# Designing a minibinder against a Thalassovita Lrp/AsnC regulator

The surface this binder covers consists of a helix, the loop that follows it and neighbouring strands, and it mixes aromatic and aliphatic side chains with acidic ones. It belongs to an Lrp/AsnC family transcriptional regulator from Thalassovita. The binder is a helical miniprotein of 66 residues.

Target sequence: MTTCVFVQIRCKPGTTYRVAEDITLREIHSELYSTSGDYDLLMKLYIPSDQDVGKFINDHLLDIPGIERSLTTLTFKAF

Starting binder: SAIEEAMRELRKSGEFSEQIAIGLLARLERPGISEAERRRVKRALRRMAEDFSPRQREAILKVVAQ

Predicted starting complex, target first:
Amino acid sequence: MTTCVFVQIRCKPGTTYRVAEDITLREIHSELYSTSGDYDLLMKLYIPSDQDVGKFINDHLLDIPGIERSLTTLTFKAF
Amino acid sequence: SAIEEAMRELRKSGEFSEQIAIGLLARLERPGISEAERRRVKRALRRMAEDFSPRQREAILKVVAQ
């Protein structure tokens, strides 16, 4: 019924908390973490299986100021 | 104020989620905030409060109730 998806988000310098606030106001994620490395945030969410994942991410994230890049990872089966 | 009290409680632990909540509380203090944004902020704070300490949750819910 849903697809579990992870999104890594890279934010412009100095914008990570504002981006995280905006994500939180959208209420689309199940978990949101600050991360080290090339990306700043890791988001876990469940997308209804009757929706296009790419369109869902585009419609709900791309207009947030401060996001430089995102990388979406689909999951197929939890072991 | 209730907002200042909630911010003070959240600063005691200071982790990522608490910092997000502090930012959202600050939005409620902005002059000219629309009622729609106020409702969205309060709804998000209410949901976040479920994962905070009892004292932090109580302080946030006091803000949300106003």

Structures and binding changes alike are computed predictions, not measurements. Each trial makes substitutions in the best design so far and is compared with it.

## Helix 2 against the target's helix and strands

Trial 1 makes Phe16Ser/Ile20Ser in binder helix 2. Phe16 lies against the target's Tyr17 and Ala20 on the helix and Leu32, Tyr33, Ser34 and Leu41 on the strands, while Ile20 meets target Tyr17, Ala20 and Glu21. Modeling suggests that the binder loses much of its affinity. The variant cannot be placed reliably on the target, probably because small, polar serines remove too much nonpolar surface.

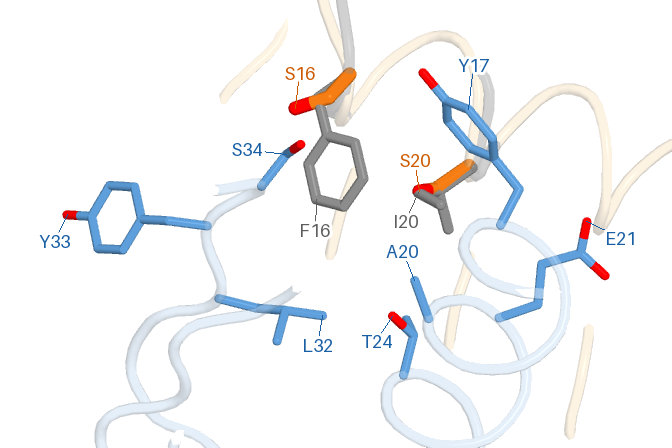
Phe16Ser/Ile20Ser overlaid on the earlier pose, with old side chains in gray, new ones in orange and target residues, including Tyr17, Ala20 and Tyr33, in blue. In every panel, a dashed line is a polar contact in that particular model; only those that persist from model to model count as bonds in the text.

Trial 2, Phe16Leu/Gly23Ser, replaces the same ring along with a helix 2 glycine that grazes target Glu21. Introduce the pair and what you get is a steep decline in predicted binding. No dependable arrangement emerges. Leucine may fill the ring's site poorly, or serine may crowd a close approach to the target.

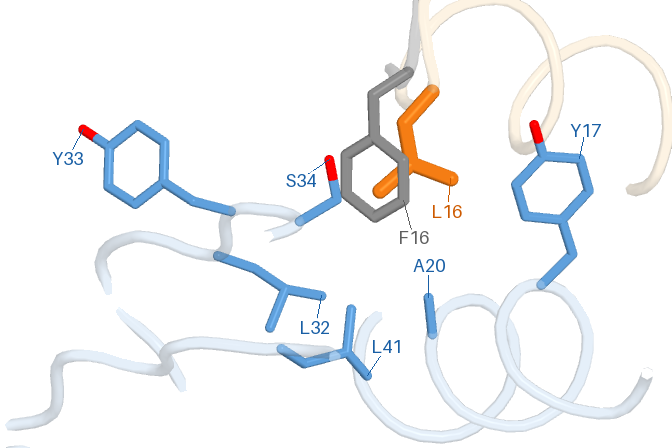
Phe16Leu among target Tyr17, Ala20, Leu32, Tyr33, Ser34 and Leu41.

Trial 3 makes Ile20His alone, where the isoleucine rests on target Tyr17, Ala20 and Glu21. In this binder, the substitution is a major setback for predicted binding. The modelled placement becomes uncertain, suggesting that a flat, polar ring is a poor match for the patch around the methyl group of target Ala20.

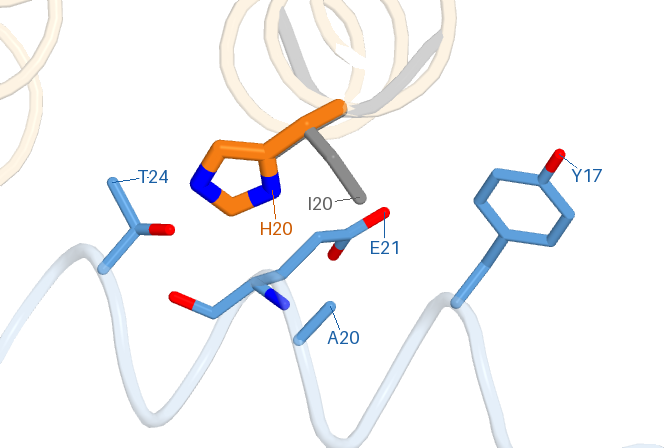
Ile20His overlaid on the earlier pose, beside target Tyr17, Ala20, Glu21 and Thr24.

Trial 4, Ile20Leu/Arg27Lys, changes that isoleucine and a helix 2 arginine, which forms salt bridges with target Glu21 and Asp22 and leans on Leu25. The model indicates a large loss of affinity and gives no trustworthy complex. Hydrophobicity and charge are preserved, so side-chain shape or reach probably matters at one or both positions. The starting binder remains the best design so far.

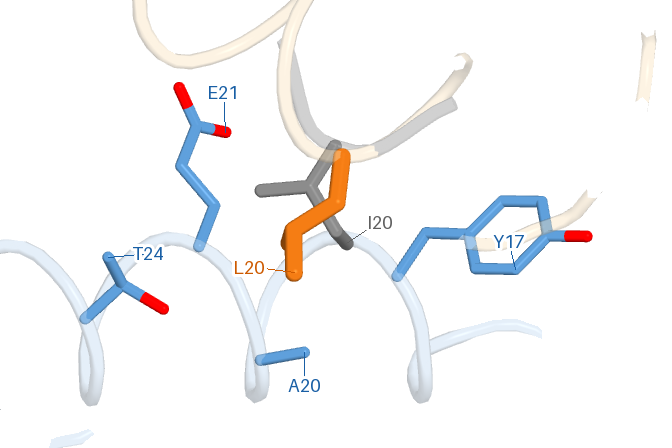
Ile20Leu with target Tyr17, Ala20, Glu21 and Thr24.

## The two ends of the target's helix

Trial 5 makes Gln19Arg/Ala44Val. Gln19, on binder helix 2, touches target Tyr17, while Ala44, on helix 3, only skims target Thr24, Leu25 and Glu27. Make these substitutions and predicted binding improves. Arg19 keeps the contact with Tyr17 and adds a hydrogen bond to it, and Val44 settles against Leu25 and Glu27. Meanwhile, binder Val41, Arg43 and Met48 lose their packing against target Leu25, Glu27 and Thr24, respectively. Either the hydrogen bond or the extra bulk of valine could outweigh those losses. Both substitutions are carried forward.

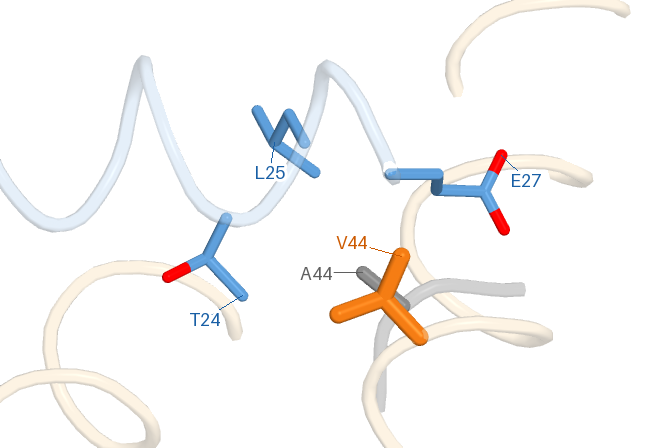
Ala44Val beside target Thr24, Leu25 and Glu27.

Trial 6, Phe16Asn/Arg19Met, replaces the ring that spans the target's helix and strands and the arginine bonded to target Tyr17. Introduced into this binder, the pair is a setback for predicted binding. Asn16 hydrogen-bonds to Tyr17 but loses all of the ring's packing, and Met19 touches Tyr17 without a hydrogen bond. Binder Ile20 picks up contact with target Tyr17 and Thor24. The new interactions apparently fail to repay what is lost, and the pair is dropped.

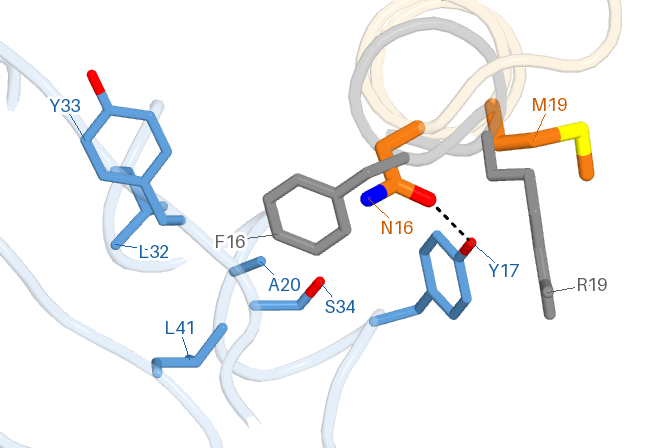
Phe16Asn/Arg19Met with target residues including Tyr17, Leu32 and Tyr33.

## Along helix 3

Trial 7 makes Glu50Gln at a binder position with no lasting contact with the target. Modeling suggests that the binder retains about the same affinity. Gln50 also stays clear of the target, so the charge here seems to matter little. Elsewhere, binder Leu24 loses its contact with target Glu21. The substitution is not kept.

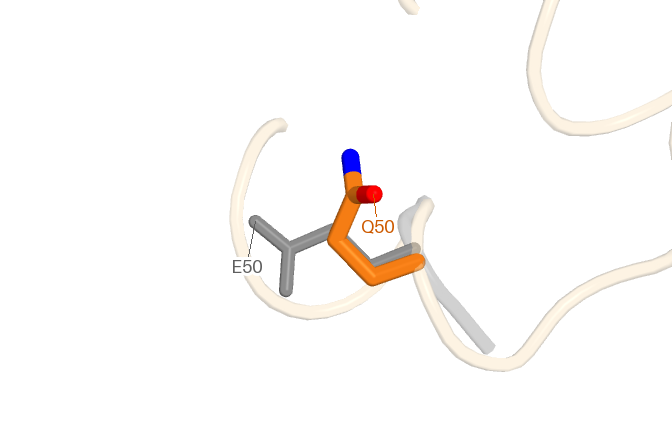
Glu50Gln, with no target residue near enough to be drawn.

Trial 8, Val41Ile, enlarges a binder side chain that just brushes target Leu25. Introduce it and the result is an improvement in predicted binding. Ile41 still only brushes Leu25, so its own contacts do not explain the gain. Binder Arg27 now also rests against target Glu21, which may reflect a small adjustment of the helices. Ile41 joins the best design so far.

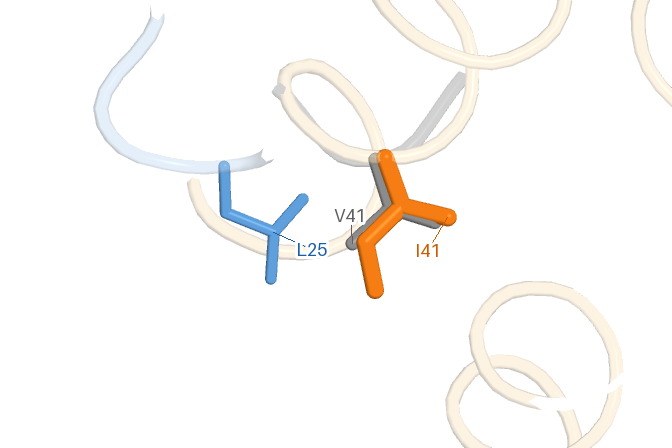
Val41Ile near target Leu25.

## The face formed by helices 2 and 3

Trial 9 makes Ile20Tyr/Arg43His. At this stage binder Ile20 sits against target Ala20 and Glu21, and Arg43 forms a salt bridge with Glu27 in the target's loop. Together, the substitutions are a severe setback for predicted binding, and the binder has no well-defined position. Tyrosine may be too bulky for the site, and histidine, shorter than arginine and mostly uncharged, is unlikely to keep the salt bridge.

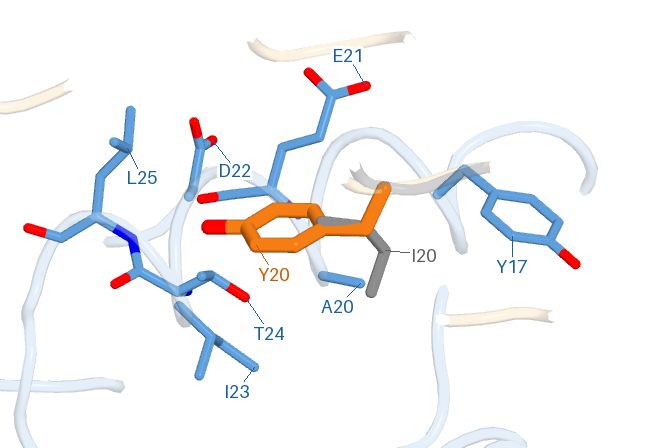
Ile20Tyr overlaid on the earlier pose, with target residues including Ala20, Glu21 and Thr24.

Trial 10, Phe16Leu/Val44Thr, alters the ring lying across the target's helix and strands and the valine against target Leu25 and Glu27. The model points to a large drop in affinity. Leu16 keeps target Tyr17, Leu32, Tyr33 and Ser34 but no longer reaches Ala20 or Leu41. Thr44 contacts target Thr24 and Leu25 and hydrogen-bonds to Glu27. Binder Ile20 and Met48 gain contact with target Thr24, while binder Leu24 loses target Glu21. An underfilled site at position 16 would also fit trial 2, although neither trial isolates the leucine.

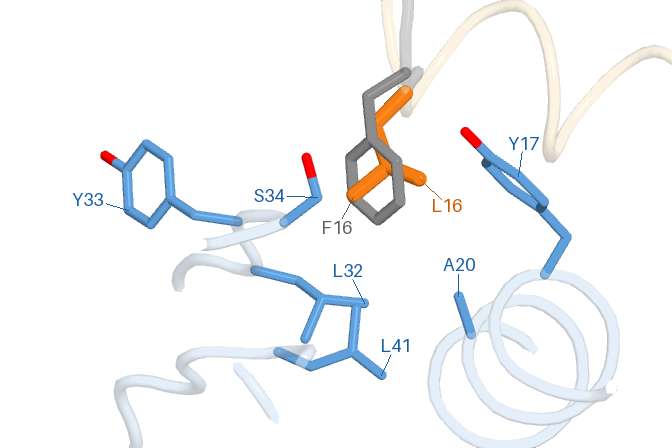
Phe16Leu surrounded by target Tyr17, Ala20, Leu32, Tyr33, Ser34 and Leu41.

Trial 11 makes Arg27Lys/Met48Arg. Binder Arg27 pairs with target Glu21 and Asp22 and lies along Glu21 and Leu25, whereas Met48 scarcely reaches target Thr24. With these substitutions comes a sharp decline in predicted binding, and no reliable complex. Lysine's single amine may not span both acids as arginine's broad guanidinium group does, though the new charge at position 48 could also contribute.

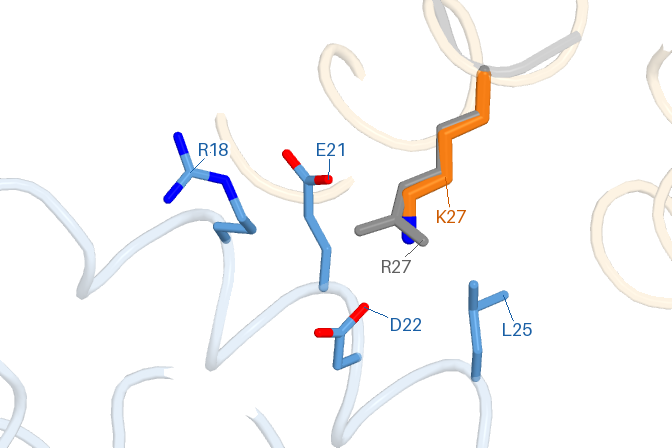
Arg27Lys overlaid on the earlier pose, near target Arg18, Glu21, Asp22 and Leu25.

Trial 12, Ile20Val, takes one carbon from the side chain touching target Ala20 and Glu21. Introduced into this binder, it is a large setback for predicted binding. The model cannot settle on a placement, which suggests that this version of the binder relies on isoleucine's extra reach to seat helix 2.

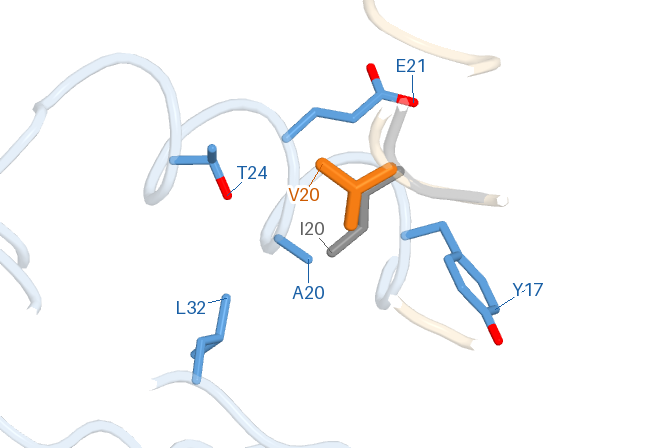
Ile20Val overlaid on the earlier pose, with target Tyr17, Ala20, Glu21, Thr24 and Leu32.

Trial 13 makes Arg43Lys/Val44Ile, where the arginine forms a salt bridge with target Glu27 and the valine contacts target Leu25 and Glu27. Modeling suggests that affinity falls a long way. Yet Lys43 keeps the salt bridge, and Ile44 keeps valine's partners while adding target Thr24. Binder Ile20 also gains Thr24, and binder Arg40 loses its contact with target Leu25. These contacts do not readily explain so large a loss, though the bulkier Ile44 may shift how the binder sits. The best design so far is still that of trial 8.

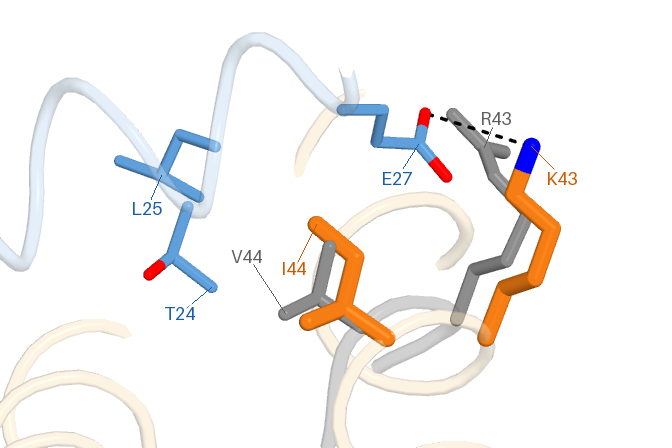
Arg43Lys/Val44Ile beside target Thr24, Leu25 and Glu27.

## Positions on and off the contact face

Trial 14, Ile22Val/Gln56Glu, changes residues on binder helices 2 and 4, neither in steady contact with the target. Introduce the pair and what you get is better predicted binding. Val22 and Glu56 make no lasting contact either, so the interface offers no direct explanation. An effect on the binder's own packing or charge is possible. Both substitutions are carried forward.

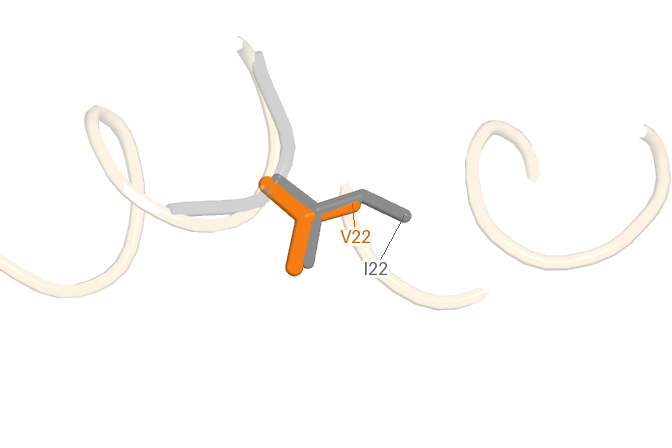
Ile22Val, with no target residue close enough to appear.

Trial 15 makes Arg27Lys/Arg47Gln. Binder Arg27 still bridges target Glu21 and Asp22 and touches Leu25, while Arg47, on helix 3, has no regular partner on the target. The pair is a major setback for predicted binding and leaves the binder's placement unresolved. Every variant containing Lys27 fares this way, which points toward a need for arginine, although each carries a second substitution.

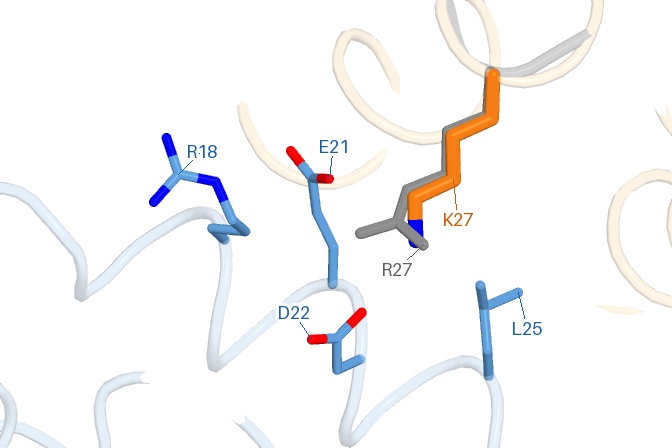
Arg27Lys laid over the earlier pose, with target Arg18, Glu21, Asp22 and Leu25.

Trial 16, Ile20Val/Lys42His, changes the isoleucine against target Ala20 and Glu21 and a helix 3 lysine that makes no sustained target contact. The model suggests that the binder keeps roughly the same affinity. Val20 holds both of isoleucine's contacts, and His42 stays off the target. The contrast with trial 12 suggests that tolerance of valine depends on the rest of the binder, here His42 or the inherited Val22 and Glu56. Neither new substitution is kept.

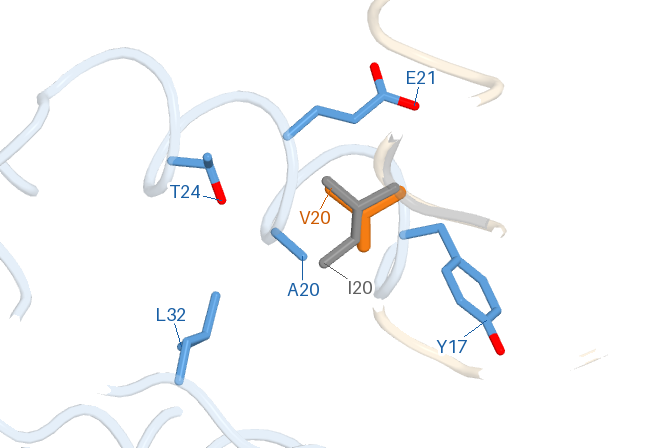
Ile20Val beside target Tyr17, Ala20, Glu21, Thr24 and Leu32.

## The whole interface

The best design overall comes from trial 14 and carries Gln19Arg/Ile22Val/Val41Ile/Ala44Val/Gln56Glu. Its predicted binding is far better than that of the starting binder, and its interface is modelled with confidence.

Final binder: SAIEEAMRELRKSGEFSERIAVGLLARLERPGISEAERRRIKRVLRRMAEDFSPREREAILKVVAQ

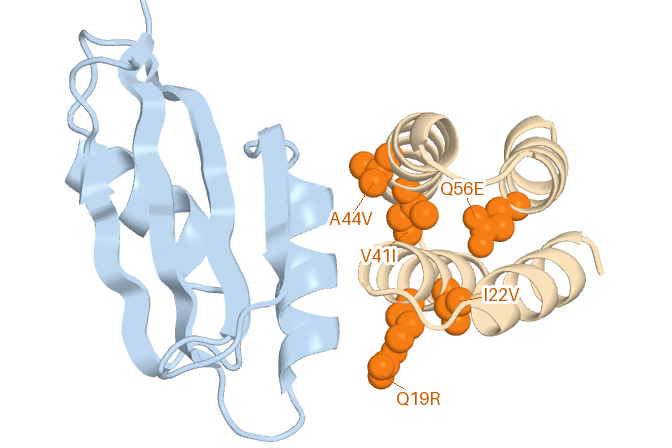
The final complex, with the target in pale blue, the binder in pale orange and side chains that differ from the start as orange spheres.

On binder helix 2, the predictions favor phenylalanine at position 16, reaching from target Tyr17 and Ala20 to Leu32, Tyr33, Ser34 and Leu41. Position 20 calls for a beta-branched, nonpolar side chain against target Ala20 and Glu21, with isoleucine more dependable than valine. Binder Leu24, never varied, continues this strip over target Glu21 and Leu25. Arginines flank it, at position 19 to hydrogen-bond with target Tyr17 and at 27 to pair with target Glu21 and Asp22.

On helix 3, the favored arrangement has Val44 against target Leu25 and Glu27, Arg40 on Leu25 and Arg43 paired with Glu27, with isoleucine preferred to valine at position 41.

The predictions argue against histidine at binder position 20. Less certainly, because the evidence comes from paired substitutions, they disfavor serine, leucine or tyrosine there, smaller or polar residues at 16, lysine at 27, and threonine or isoleucine at 44. On this surface, a substitution that preserves charge or hydrophobicity can still cost a great deal of predicted binding.